Target, translation initiation factor IF-3 from a Verrucomicrobiota bacterium (possibly a single domain): MKARVNLQIRAPEVRLVSENGKDLGLFSREQALEMVRRRGEDLVEIGPEAVPPVCQMIDYGKYRYRLQEARKGRSAT

Starting binder, a 115-residue nanobody (VHH): QVQLQESGGGLVQAGGSLRLSCAASGSISSSGNMTWYRQAPGKQREWVATMLGNGEKLYASSVEGRFTLSRDNAKNTVYLQMNSLKPEDTAVYYCNLRTRRGEYWGQGTQVTVSS

A model of the two together, with the target as the first chain:
């Protein structure tokens, strides 16, 4: 399943979490997008079914790498 | 009802420092986020830094290491200490408070950094 990233996220409000999963609270979509832009990161909708959706502030390449490593761990066990 | 007042702007030479203040009047009793934005002429307003209600601080990468947020709870004031200022930091700086009751903006304070 491919998570929505950056402009693909359409919810007007999001719950932000840090790269390490720390809850940062509620932000508007516009504010969250501006914050990741100014940090050189991406906004990744990791919890689309939550209300509001949970989005992570993280470099997309790092997100993809972590996802790949998690899938390898599940497959190995 | 909350009113925000920025102060501390001015003219400074490159490499200099300024401290901006955002003072809140009224009851700011809780978990609002206090954010600094800036806007240079002809550009879109940009996020600079946020003091979260829990005291955590987030910075745009262009200012991290040079700008520092702090808070004086007794005065209901958030400060932005701006060190190693550059001409590209020239802008009107606005403080914003976002709470569950609403969003509030200050009037802005001009910061001008000469080369």
């Amino acid at each position: 399943m491919k998570a929505r990233v950056n402009l693909q996220i359409r919810a007007p409000e999001v719950r932000l979490v840090s790269e390490n999963g720390k809850d940062l609270g509620l932000f508007s979509r516009e504010q969250a997008l501006e914050m990741v832009r100014r940090r050189g990161e991406d906004l990744v909708e990791i919890g689309p079914e939550a209300v509001p959706p949970v989005c992570q502030m993280i470099d997309y390449g790092k997100y993809r790498y972590r996802l790949q490593e998690a899938r390898k761990g599940r497959s190995a066990t | 009802q909350v009113q925000l007042q920025e102060s501390g702007g001015g003219l400074v030479q490159a490499g200099g420092s300024l401290r901006l203040s955002c003072a809140a009047s009224g009851s700011i009793s809780s978990s609002g986020n206090m954010t600094w934005y800036r806007q240079a002429p002809g550009k879109q307003r940009e996020w600079v830094a946020t003091m979260l209600g829990n005291g955590e601080k987030l910075y745009a990468s262009s200012v991290e290491g040079r700008f520092t947020l702090s808070r004086d709870n007794a005065k209901n004031t958030v400060y932005l200490q701006m060190n190693s200022l550059k001409p590209e930091d020239t802008a009107v700086y606005y403080c914003n408070l976002r709470t569950r009751r609403g969003e509030y903006w200050g009037q802005g304070t001009q910061v001008t950094v000469s080369s």

The site on the target combines a helical face (Q31, E34, M35, R38, R39), strand residues (E13, L24, L26, F27, S28) and a loop (K22, D23). Numbering is sequential along each chain and follows no antibody scheme. Every structure and effect on binding described here comes from computation rather than experiment.

At the start, binder W47 lies against target E34, M35, R38 and R39, and binder E46 forms a salt bridge with that R38. Binder Y59, A60 and S61 add contacts with the two arginines, while binder T35 hydrogen-bonds to target Q31. Away from the helix, binder L52 rests on target L24 and F27, and binder E56 pairs with target K22. Each step makes one replacement in the reference, meaning the best design so far.

## Step 1: L58→F

The L58→F variant is built from the starting design and is predicted to be the weaker binder. In CDR2, leucine only grazes target L24 and M35, and phenylalanine yields no reliable model of the complex. A rigid ring may be hard to fit here, even beside hydrophobic partners.

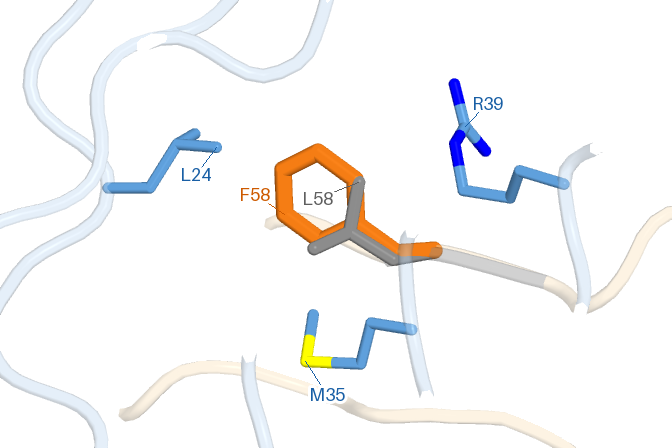
L58→F laid onto the reference pose, with the old side chain gray, the new one orange and target L24, M35 and R39 blue. Each close-up shows one of several predicted models, with close polar atoms joined by dashes; some don't hold up in repeat predictions, and the text doesn't count them.

## Step 2: T35→L

With T35→L, the model suggests, the binder may well bind less avidly. This CDR1 threonine hydrogen-bonds to target Q31, whereas the variant cannot be placed with confidence. Leucine is larger and has no hydroxyl, and either difference could matter beside a polar amide.

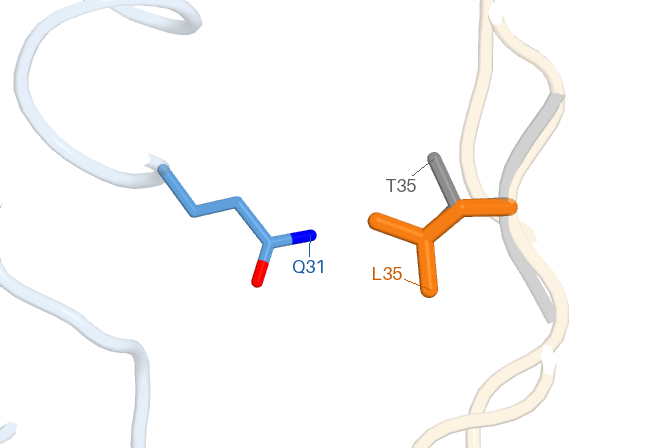
T35→L laid onto the reference pose, beside target Q31.

## Step 3: L58→M

With L58→M, the modeled binder appears to bind about as tightly. Where leucine made light contact, flexible methionine settles against target L24, M35 and M57. The pose shifts, and binder N33 meets target F27. These added contacts bring no clear predicted gain, so the reference keeps leucine.

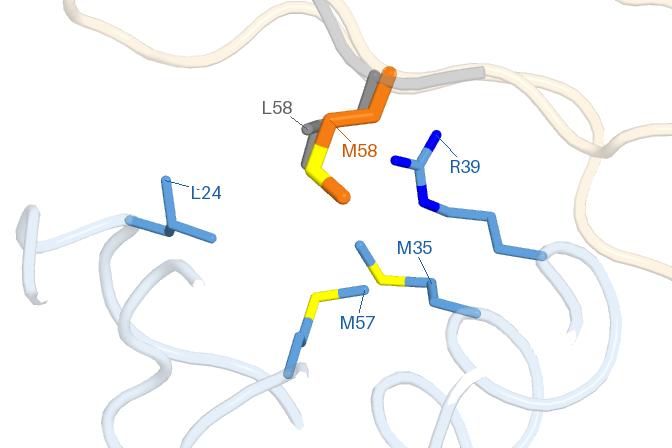
L58→M with target L24, M35, R39 and M57.

## Step 4: R98→A

For predicted binding, R98→A is harmful. The CDR3 arginine only brushes target E13, S28 and Q31, yet alanine leaves the binder without a dependable pose. Even loose contact from a long side chain may supply something that a methyl group cannot.

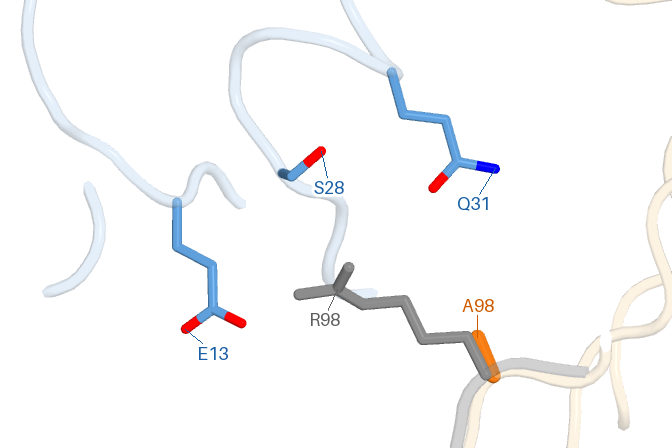
R98→A overlaid on the reference pose, near target E13, S28 and Q31.

## Step 5: N33→V

When N33→V is modeled, the complex is destabilized. The CDR1 asparagine lightly touches target L26 and F27, and with valine the binder's placement becomes uncertain. This spot may need a polar amide despite its hydrophobic neighbors, since a strand also offers backbone groups for hydrogen bonding.

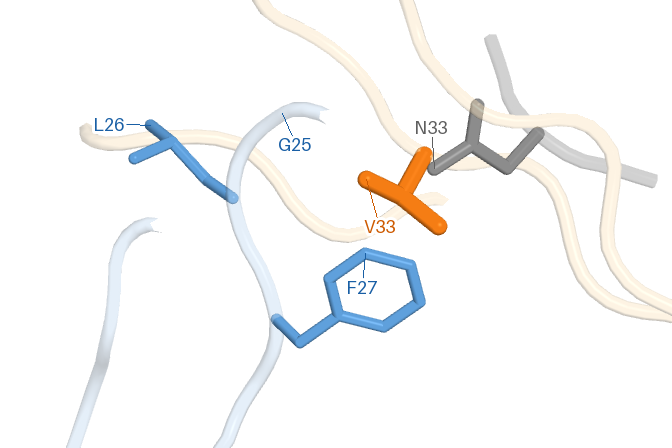
N33→V beside target G25, L26 and F27.

## Step 6: T35→Y

Built from the reference, the T35→Y variant is the weaker binder in the prediction. No convincing pose emerges to show a substitute for threonine's bond to target Q31. Tyrosine has a hydroxyl but carries it much farther out, and together with leucine it suggests that room is limited.

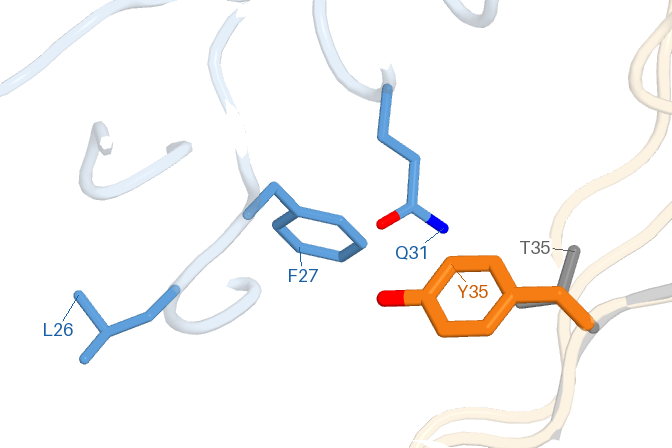
T35→Y laid onto the reference pose, with target L26, F27 and Q31.

## Step 7: R98→Y

With R98→Y, the binder is expected to bind far more avidly. In place of arginine's glancing contacts, tyrosine hydrogen-bonds to target E13 and lies against L26, F27, S28 and Q31. The pose shifts, bringing binder N33 against target F27 and binder R100 against target L26.

A broad ring tipped with a hydroxyl plausibly suits this mixed surface, covering nonpolar atoms while donating a bond to the glutamate. The contacts gained nearby may contribute too. This variant becomes the reference.

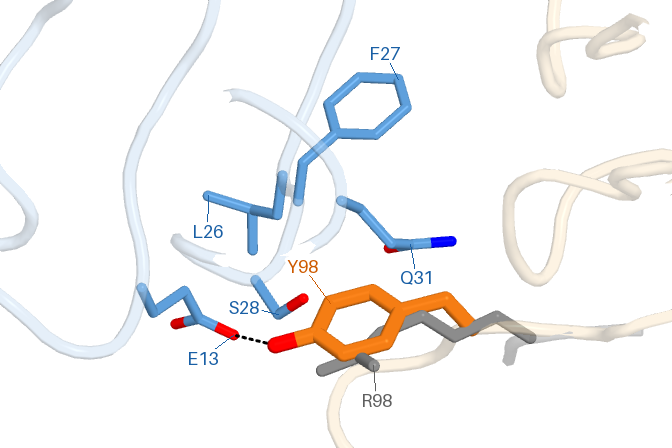
R98→Y with target E13, L26, F27, S28 and Q31.

## Step 8: L58→H

With L58→H, the binder appears in the model to bind much less tightly. Leucine now skims target L24, M35 and R39, while histidine gives no trustworthy pose. Alongside phenylalanine and methionine, this suggests that the position accepts nonpolar chains more readily than rings.

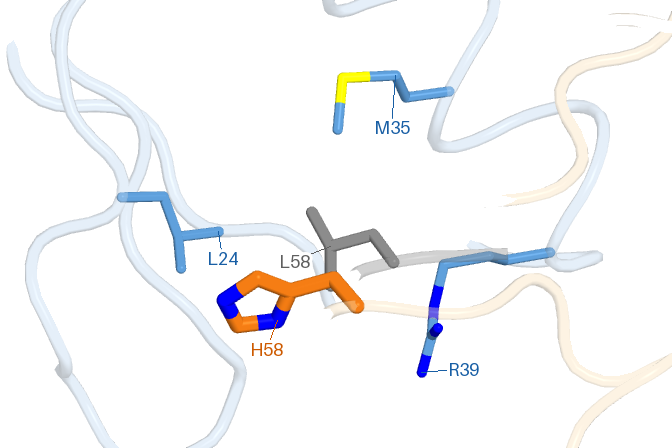
L58→H near target L24, M35 and R39.

## Step 9: R100→K

For computed binding, R100→K is essentially inconsequential. Either CDR3 side chain leans on target L26, so the contact probably depends on the hydrocarbon stretch they share more than on the particular charged tip. Arginine stays in the reference.

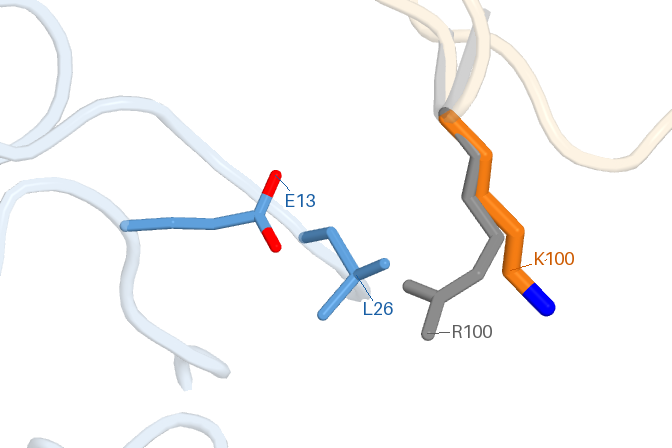
R100→K with target E13 and L26.

## Step 10: N33→D

When N33→D is modeled, the complex is greatly destabilized. In the reference, asparagine hydrogen-bonds to the backbone of target L26 and rests on F27. The aspartate variant has no well-defined pose. Aspartate is nearly the same shape, so the likely cause is the loss of a hydrogen-bond donor, the cost of burying a charge, or both.

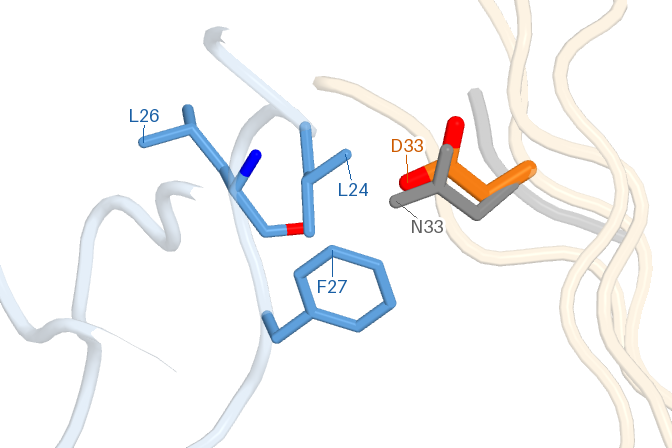
N33→D overlaid on the reference pose, beside target L24, L26 and F27.

## Step 11: T50→I

The T50→I variant is predicted to be a far weaker binder than the reference. The CDR2 threonine sits against target F27, and with isoleucine the complex cannot be modeled reliably. More hydrophobic surface might seem to suit a phenylalanine, but swapping a hydroxyl for an ethyl group may crowd the contact.

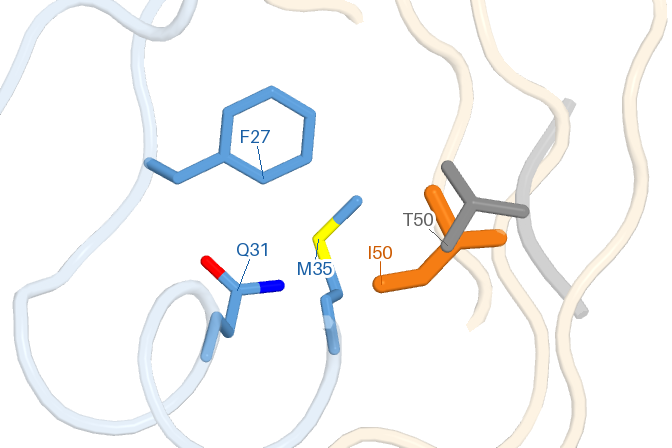
T50→I with target F27, Q31 and M35.

## Step 12: Y98→K

With Y98→K, the prediction is that the binder may well bind much less avidly. Tyrosine bonds to target E13 and covers L26, F27, S28 and Q31, whereas lysine produces no credible pose. Lysine could in principle pair with the glutamate, but, as with arginine, positive charge seems a poor substitute for the ring.

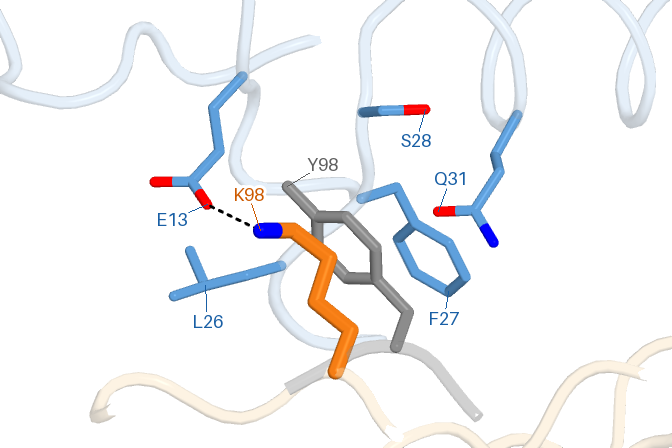
Y98→K among target E13, L26, F27, S28 and Q31.

## Step 13: Y98→S

With Y98→S, the modeled binder appears to bind far less tightly, and its position on the target is uncertain. Serine keeps a hydroxyl but is probably too short to reach target E13 or cover the strand around F27. Tyrosine's value seems to include its reach and surface.

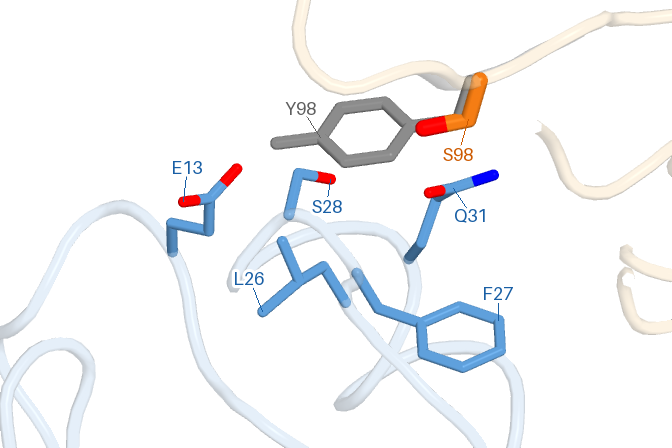
Y98→S laid onto the reference pose, with target E13, L26, F27, S28 and Q31.

## Step 14: L52→A

For predicted binding, L52→A is highly beneficial. The CDR2 leucine contacts target L24 and F27, and alanine keeps only L24. Nearby, binder N54 gains a hydrogen bond to the backbone of target D23. Binder E56 moves its packing from target K22 to L24 while retaining the salt bridge.

Removing bulk may let CDR2 fit more closely against the target's loop, outweighing the lost contact. The variant becomes the reference, carrying both A52 and Y98.

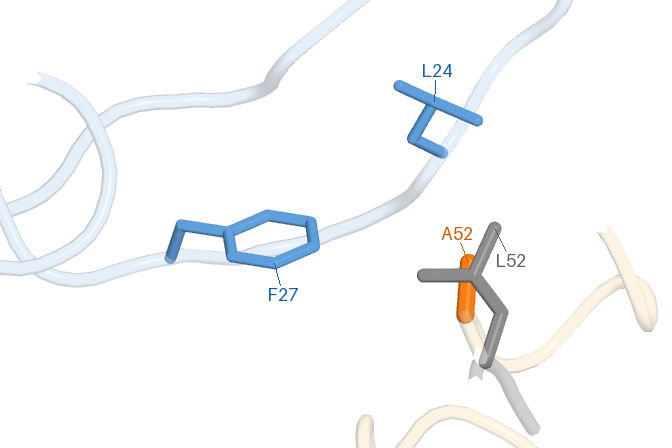
L52→A beside target L24 and F27.

## Step 15: N33→I

When N33→I is modeled, the complex is strongly destabilized. Asparagine now hydrogen-bonds to both target Q31 and the L26 backbone while touching F27. Isoleucine gives no secure pose, and its side chain can form neither bond. As with valine and aspartate, the result points to a need for the neutral amide.

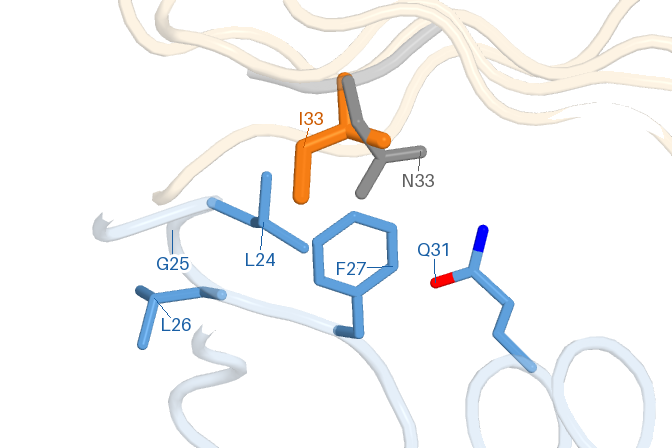
N33→I overlaid on the reference pose, with target L24, G25, L26, F27 and Q31.

## Step 16: A52→Q

Built from the reference, the A52→Q variant is computed to be much the weaker binder. Alanine fits against target L24, while glutamine leaves the binding arrangement unresolved. Both leucine and glutamine fare worse than alanine, which suggests that size is the problem, whether the side chain is polar or not.

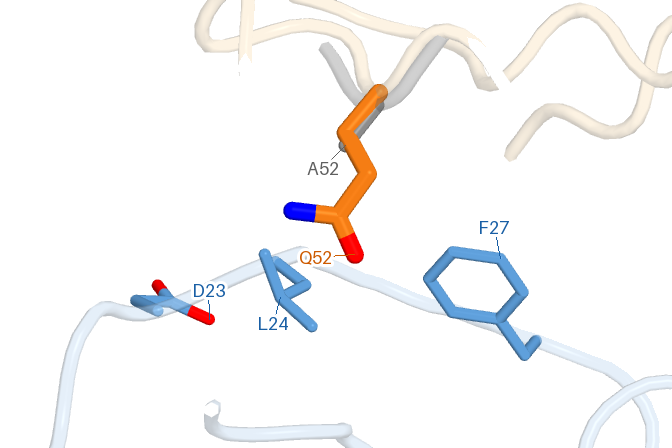
A52→Q laid onto the reference pose, near target D23, L24 and F27.

## The resulting design

The best design overall carries L52→A + R98→Y. It has a confidently modeled interface and is predicted to bind far better than the starting nanobody.

Final sequence: QVQLQESGGGLVQAGGSLRLSCAASGSISSSGNMTWYRQAPGKQREWVATMAGNGEKLYASSVEGRFTLSRDNAKNTVYLQMNSLKPEDTAVYYCNLYTRRGEYWGQGTQVTVSS

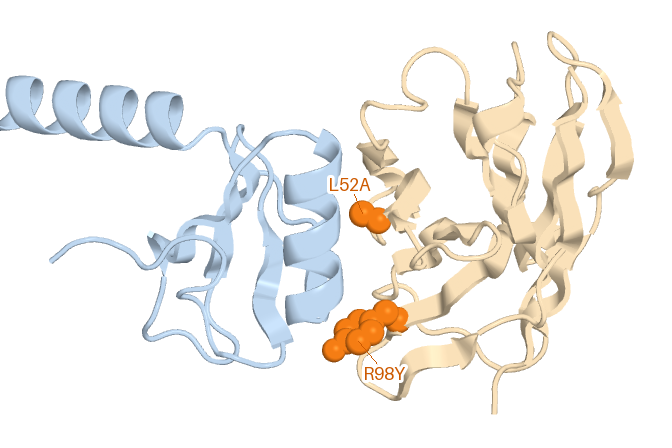
The final complex, with the target pale blue, the binder pale orange and the side chains from L52→A + R98→Y as orange spheres.

## What this target wants

The predictions favor tyrosine at binder position 98, covering target L26, F27, S28 and Q31 and bonding to E13. They also favor a small side chain, alanine, at binder position 52, with N54 and E56 engaging the target from K22 to L24. Around target F27, the preferred binder residues are asparagine at 33, apparently for its hydrogen bonds, and compact threonine at 50.

Binder E46, W47, Y59 and S61 hold the target's helix in both the starting and final models, though no step tests them. Binder position 58 accepts leucine or methionine, and position 100 arginine or lysine. Threonine is the best residue tried at binder position 35, although its initial bond to target Q31 is not among the final contacts.

The predictions argue against rings at binder position 58, extra bulk at 35, 50 or 52, hydrophobic or acidic replacements at 33, and short or positively charged side chains at 98.